# Fitting a minibinder to a Flammeovirga HEAT repeat protein

A phenylalanine juts from a helix of this HEAT repeat domain-containing protein from Flammeovirga, offering a greasy ring amid polar and charged neighbors. Our 81-residue minibinder lays its strands across it. The interfaces are generated by a model and every binding effect is predicted from them, with nothing measured.

Target: MILDKKDLILDFVTKEITKEEFEEQYPQVLNKEYLDKQFKAALKNKDALTIDYLFKIRVYISNDFFYLICKQLITEDWHRQHENIALMFQFNYKNPDCIDIVVQSMYLQCEHWDEDAHRDPFIRKCAYILGDLKTPYAIAKLKELSLSDDEMIKGYCTYQLKRIGEIT

Starting binder: MSEVERITELLREELAKLLKKKGKNLFGKLYTIEKDGYEIYIQQFFIDDEIYYLVIAEEDGKQVLAVIFDEDLEVYEIFEY

A model of the two together, with the target as the first chain:
């Protein structure tokens, strides 16, 4: 279980131990099937803390598999990684196949936004994903969203259309 | 020095300070720093299994400049907004 090793993971990310020392004490992180099972269990159990610790050991997860993890998580309302995922979609992955789930996630009300994360900066980053993709489909979604009854969605998506030159 | 160069150097400095304070493994968290009127976001991510750092300057909720730095803090890519 990932959380049985949380103190060791914290020692790793704060450089109290080396990568080699971490792997000697937690060799299961080198096993892709192990990590996949940990993610699937966390998703099933809506285990936000396990997701946070899986993100801390991102280096052991392939780029393609991590993208699939992020796509499954961005529409979920129980974890704390939404802004982090949005920035990765905007700057790292840049993949148009995320457009529908990004639009869906803009309407989320996450459990933790009263405490740790704020909906406003997440919506802003989602709008930037669509603006930067600039595909005809992304632009069509921005135009649709710019007419939203939700003032945050409307405002941020209208700004993106102006920024990319689709409206004045 | 151009405005892009000036902001890039600011972002490099804030990343360097953060890495010195936290170590070079920033995984799993989005860091926010306020400096010189900018809200600066820092996250670590991967391009082709190599470690990079995304550093974004926002002003009044608008992205102004985003820079991707490599592990040696050299510019890999700049996005102007």
């Amino acid at each position: 279980m990932i959380l049985d090793k949380k103190d060791l993971i914290l020692d790793f990310v704060t450089k109290e131990i080396t990568k080699e020392e971490f792997e000697e004490q937690y060799p299961q992180v080198l096993n892709k099937e192990y990590l996949d099972k940990q993610f699937k269990a966390a998703l099933k159990n809506k285990d936000a803390l396990t997701i946070d610790y899986l993100f801390k050991i991102r280096v052991y997860i392939s780029n393609d598999f991590f993208y699939l993890i992020c796509k499954q998580l961005i529409t979920e309302d129980w974890h704390r990684q939404h802004e982090n995922i949005a920035l990765m979609f905007q700057f790292n992955y840049k993949n148009p196949d995320c457009i529908d789930i990004v639009v869906q996630s803009m309407y989320l009300q996450c459990e933790h936004w009263d405490e740790d994360a704020h909906r406003d900066p997440f919506i802003r980053k989602c709008a930037y994903i669509l603006g930067d993709l600039k595909t005809p489909y992304a632009i069509a979604k921005l135009k649709e969203l710019s007419l939203s009854d939700d003032e945050m969605i409307k405002g941020y998506c209208t700004y993106q259309l102006k920024r990319i030159g689709e409206i004045t | 020095m151009s405005e892009v160069e000036r902001i890039t150097e600011l972002l490099r400095e804030e990343l360097a300070k953060l890495l010195k304070k936290k170590g070079k493994n920033l995984f799993g968290k989005l860091y926010t720093i306020e400096k010189d009127g900018y809200e600066i976001y820092i996250q670590q991510f991967f391009i082709d299994d190599e470690i990079y750092y995304l550093v974004i300057a926002e002003e009044d909720g608008k992205q102004v400049l985003a820079v991707i730095f490599d592990e040696d803090l050299e510019v890999y890519e700049i996005f102007e907004y």

Each variant makes swaps in the binder and is compared with the template, the best design so far.

## The loop beside target E83 and L87

Problem: With G to R at position 28, L to Q at 30 and Q to L at 43, is binding tightened or loosened?

Solution: Loosened, the prediction says. Binder G28 loses its backbone hydrogen bond to target Q81, and Q30 only grazes the target where leucine rested against E83 and L87. On strand 2, L43 trades hydrogen bonding with target N84 for contact with L87. The binder shifts, and no swap can be blamed alone.

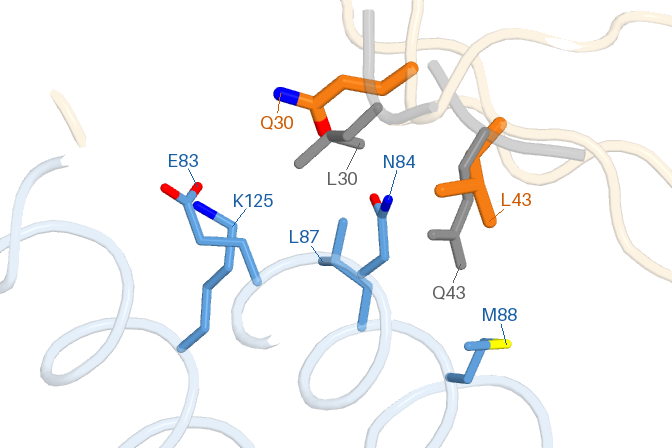
Q to L at 43 and L to Q at 30 near target E83, N84 and L87, with old side chains gray, new ones orange and target residues blue. Throughout, dashed lines are the polar contacts of just the one model drawn; the description keeps to bonds found in a majority of the models.

Problem: Is L to Y at position 30 an upgrade or a downgrade?

Solution: A large predicted downgrade. Tyrosine hydrogen-bonds to target E83 but gives up leucine's fit against L87, while binder G28 and Y41 lose their contacts. The ring may be too bulky here.

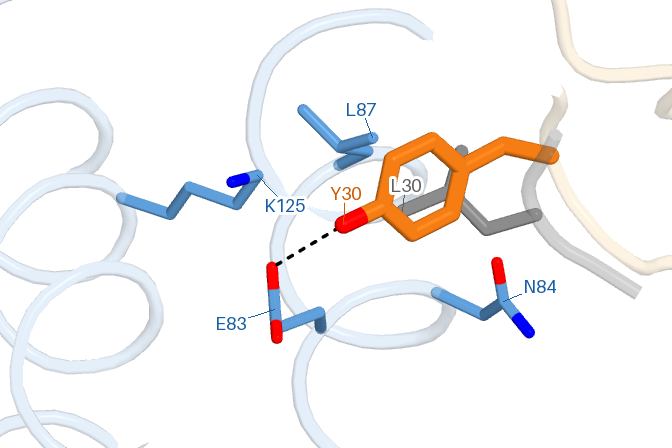
L to Y at 30, with target E83, N84, L87 and K125.

## The charges around target K94 and R124

Problem: Should E to Y at position 77 be considered a downgrade from the template?

Solution: No, essentially a lateral move in the model. This strand 5 residue loses its salt bridge to target K94 and finds no lasting replacement, though binder Y41 gains a hydrogen bond to target K125. The bridge appears dispensable.

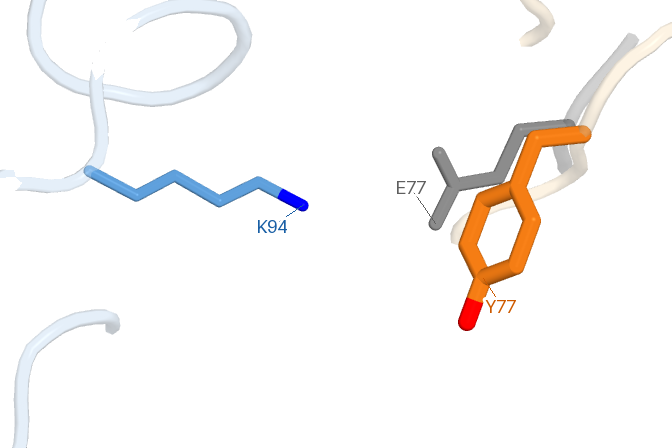
E to Y at 77, with target K94.

Problem: Do E to D at position 39, F to Y at 45 and E to L at 58 tighten or loosen binding?

Solution: They are predicted to loosen it greatly. In the template, binder E39 brushes target R124, F45 lies against N92, and E58 forms a salt bridge with R124. The variant has no reliable modelled placement, so its contacts cannot be read.

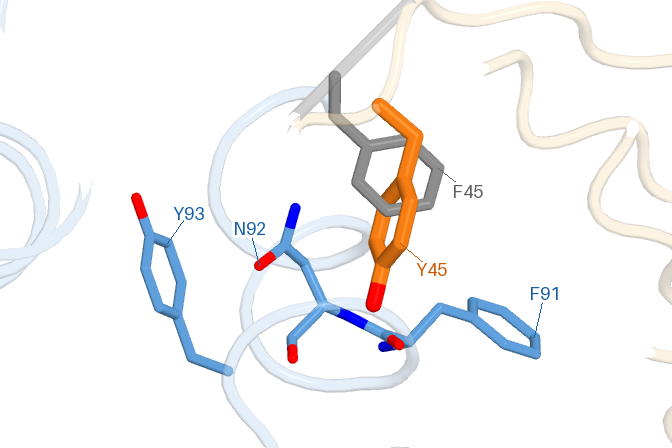
F to Y at 45, overlaid on the template's pose, with target F91, N92 and Y93.

Problem: Is E to Q at position 58 an upgrade or a downgrade?

Solution: A steep computed downgrade. Glutamine keeps roughly the shape of this strand 3 glutamate but lacks its charge, and again the model cannot place the binder with confidence. The salt bridge to target R124 is probably an anchor.

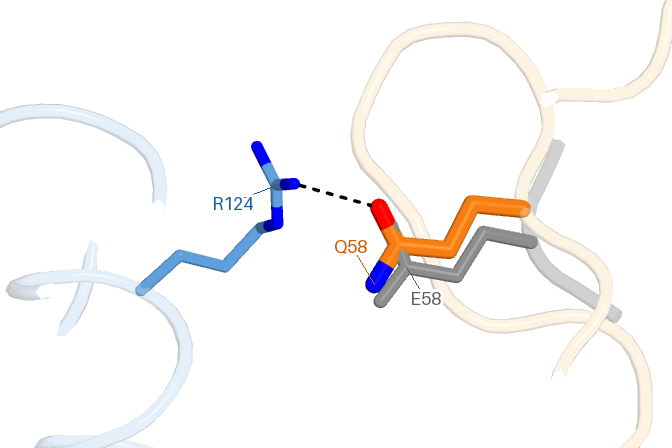
E to Q at 58, with target R124.

Problem: Does Y to K at position 41 count as a downgrade?

Solution: No, the prediction is about level. On strand 2, tyrosine hydrogen-bonds to target R124 and leans on K125, whereas lysine pairs with target E83. Binder E58 gains a bridge to K125 and G28 loses its bond to Q81, so the changes may cancel.

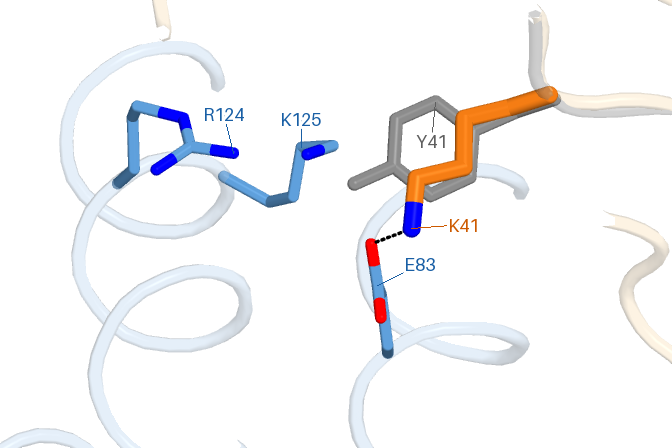
Y to K at 41, with target E83, R124 and K125.

Problem: With K to D at position 29, Y to E at 41 and E to K at 77, is binding tightened or loosened?

Solution: Tightened, by the look of the model. Binder E41 forms a salt bridge with target K125, despite sitting near the like-charged E83. Loop position 29 touches the target only lightly either way, and K77 gives up the bridge to K94. The new pairing could explain the gain, but it is not isolated. All three swaps enter the template.

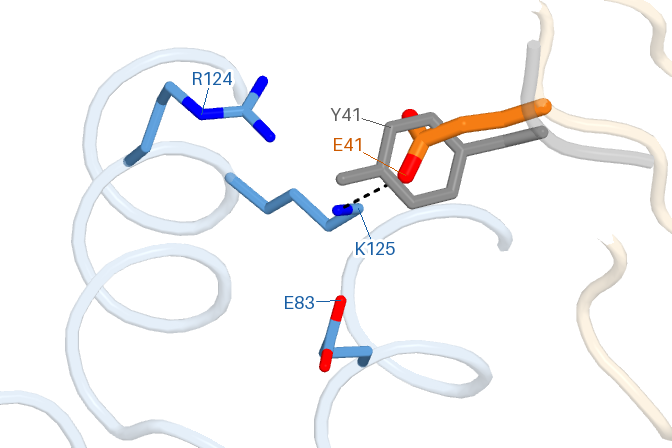
Y to E at 41, with target E83, R124 and K125.

## The flanks, from target K56 to R163

Problem: Is F to V at position 27 an upgrade or a downgrade?

Solution: Neither; a predicted sideways move. In this template the loop's phenylalanine rests only on target K56, and the smaller valine manages the same.

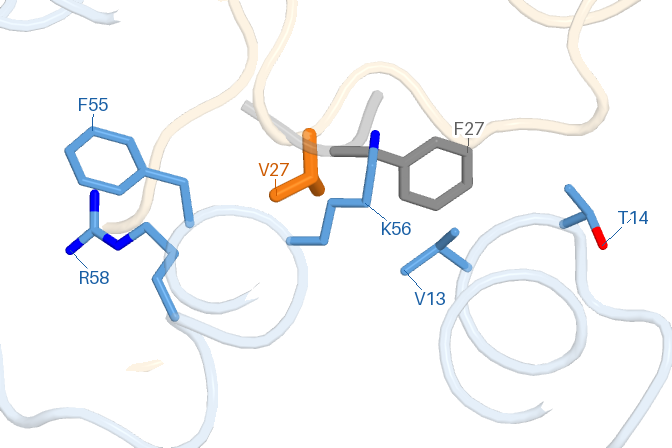
F to V at 27, with target V13, K56 and R58.

Problem: Should we call Y to E at position 81 a downgrade?

Solution: Yes, a computed downgrade. The binder's terminal tyrosine hydrogen-bonds to target Q90 and D132 and nestles against F91, Y128 and R163. Glutamate keeps only R163, now as a salt bridge, which seems poor payment for a ring that serves both polar and greasy neighbors.

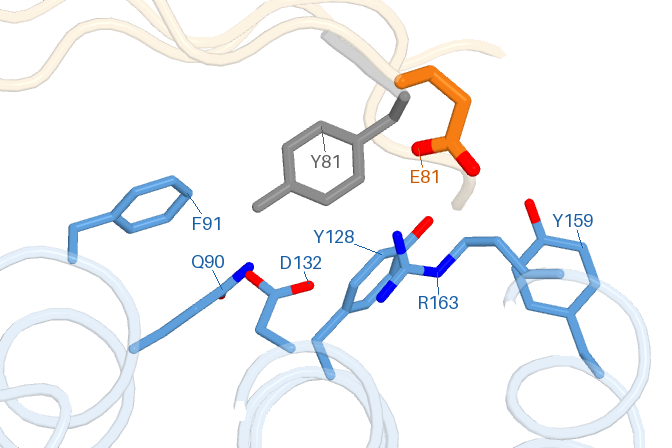
Y to E at 81, with target Q90, F91, Y128, D132 and R163.

Problem: Do L to I at position 30, E to K at 41 and K to D at 62 tighten or loosen binding?

Solution: They loosen it sharply in the prediction. Binder I30 retains target E83 and L87 and adds N84, while D62 on strand 4 still meets Y159. Binder K41 pairs with E83 but sits near the positive R124 and K125. Repulsion may contribute, yet K41 was tolerated earlier, so the cause stays uncertain.

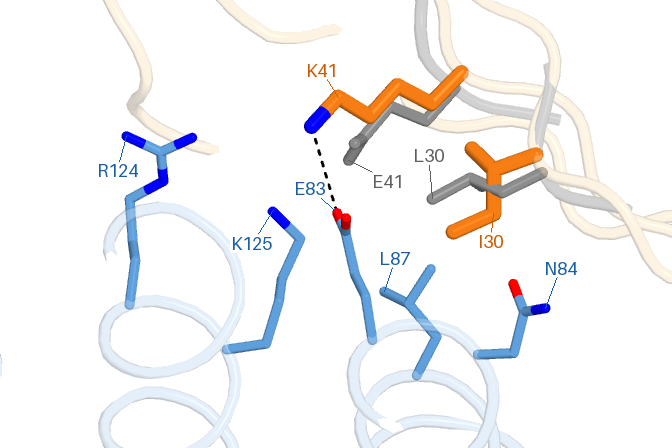
L to I at 30 and E to K at 41, with target E83, L87, R124 and K125.

Problem: Is D to P at position 49 an upgrade or a downgrade?

Solution: A predicted upgrade. Aspartate skims target V59, and proline makes no lasting contact at all. The gains lie nearby: binder F27 reaches V59, and the backbones of F46 and D48 hydrogen-bond to target R58 and N63, respectively. Proline may stiffen this loop in a useful shape. It joins the template.

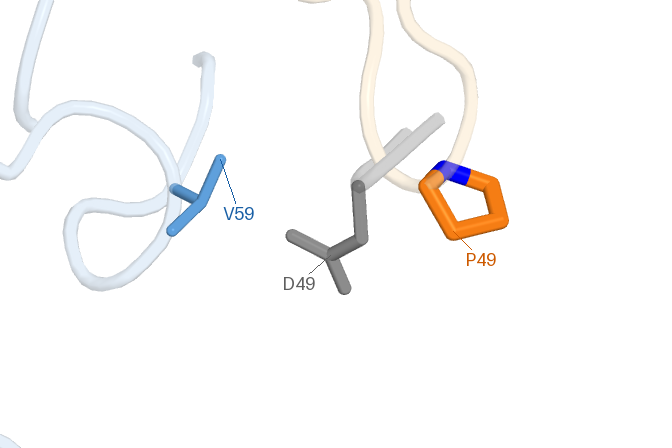
D to P at 49, with target V59.

## The strands over target F91 and their surroundings

Problem: Is F to L at position 45 a downgrade from the template?

Solution: No, a modelled upgrade, and it is carried forward. Phenylalanine touches target M88, F91 and N92, while leucine keeps only M88, and binder Q43 loses touch with L87. These contacts do not explain the gain.

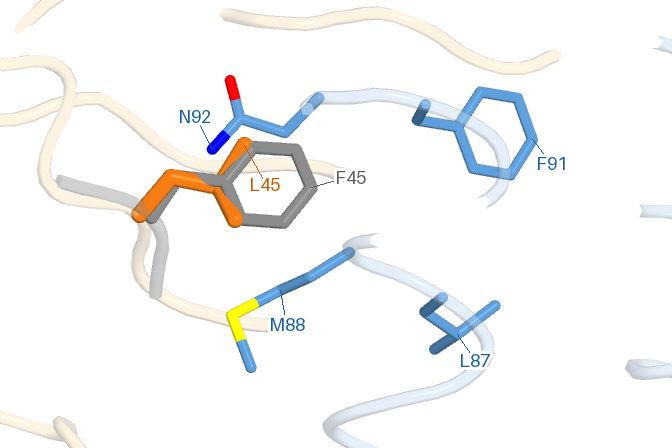
F to L at 45, with target L87, M88, F91 and N92.

Problem: With I to V at position 47, L to F at 54 and E to L at 58, is binding tightened or loosened?

Solution: Much loosened, the model suggests. Binder V47 leaves target N92, F54 adds L87 to its F91 contact, and L58 lies against R124 with no charge to offer. The binder shifts, and its K24 and N25 lose contacts with target V13. Removing E58 is a likely contributor, even though binder E41 now pairs with R124.

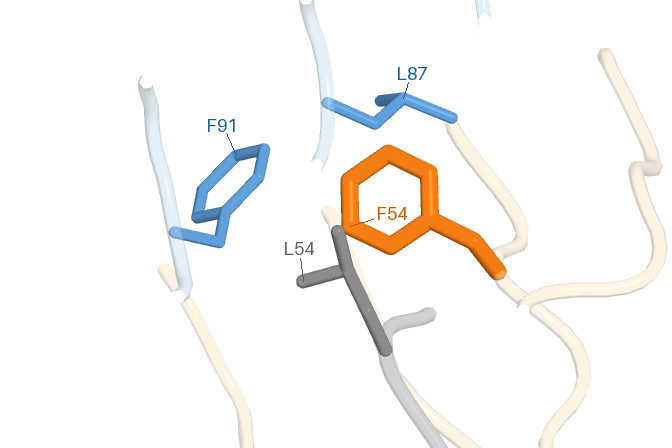
L to F at 54, with target L87 and F91.

Problem: Is E to T at position 58 an upgrade or a downgrade?

Solution: A major predicted downgrade. Short, neutral threonine hardly reaches target R124, and binder K24 and N25 let go of V13. New loop contacts with target F12, V13 and F55 apparently cannot replace the salt bridge.

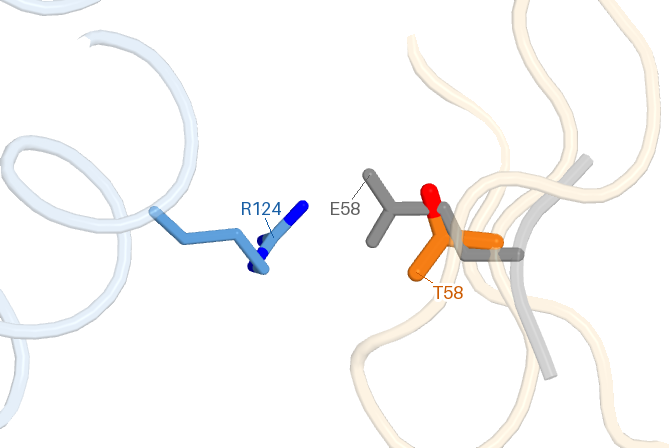
E to T at 58, with target R124.

Problem: Should L to Q at position 45, Q to H at 63 and A to L at 66 be considered a downgrade?

Solution: Yes, a large one in the prediction. On strand 4, H63 preserves the hydrogen bonds to target Q90 and Y128, and L66 still meets F91. Polar Q45 only brushes M88, and the binder's hold on target V13 slips. Lost greasy contact or crowding by L66 could be responsible.

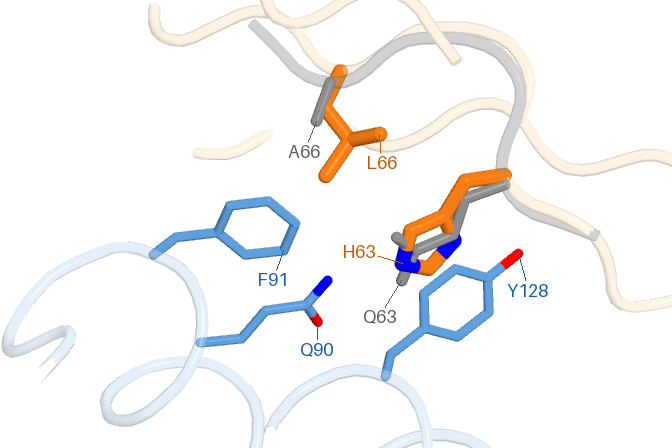
Q to H at 63 and A to L at 66, with target Q90, F91 and Y128.

## The loop beside target V13 and K56

Problem: With F to I at position 27, is binding tightened or loosened?

Solution: Greatly loosened, as computed. The ring now spans target K56, R58 and V59, whereas isoleucine just grazes V13 and K56. Binder K24 and N25 lose target V13, and I47 loses N92. Valine was tolerated when the ring touched only K56, so its value seems to depend on the template.

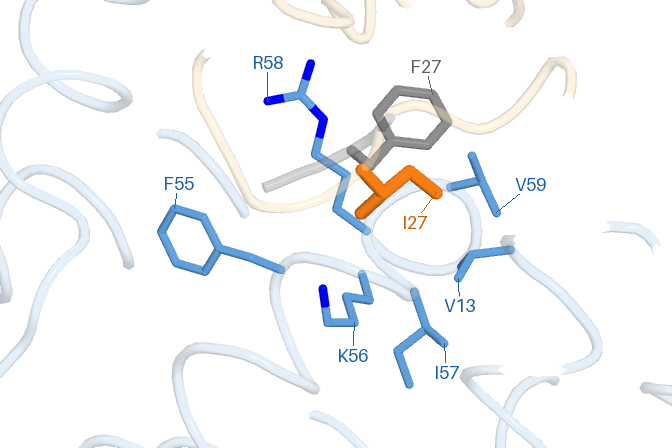
F to I at 27, with target V13, K56, R58 and V59.

## The whole interface

The best design carries D29, E41, L45, P49 and K77. It is predicted to bind far better than the start, with a confidently modelled interface.

Final binder: MSEVERITELLREELAKLLKKKGKNLFGDLYTIEKDGYEIEIQQLFIDPEIYYLVIAEEDGKQVLAVIFDEDLEVYKIFEY

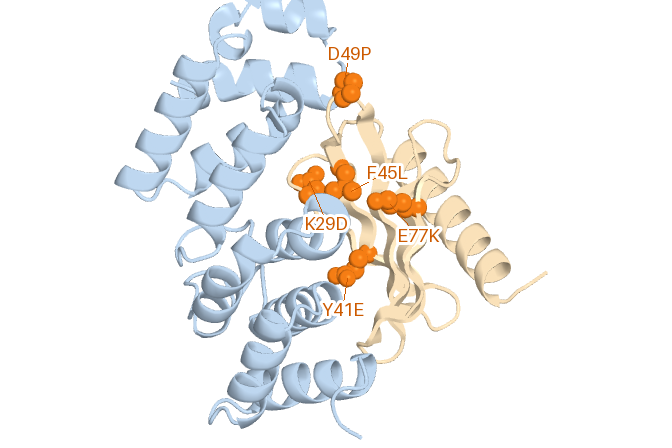
The final complex, target pale blue and binder pale orange, with side chains changed from the start as orange spheres.

The predictions favor covering target F91 with binder L54, I56, A66 and F79, although these positions are never swapped alone. Around that greasy core, they favor glutamate at 58 for target R124, tyrosine at 81 for Q90, Y128 and D132, and leucines at 30 and 45 for L87 and M88. The loops do best with proline at 49 and, in that setting, phenylalanine at 27.

Binder Q43 and Q63 supply hydrogen bonds and E41 pairs with target K125, but their individual worth is less certain, and the bridge to target K94 looks optional. The predictions argue against neutralizing E58, putting tyrosine at 30, or trading away the rings at 27 and 81 in the final design.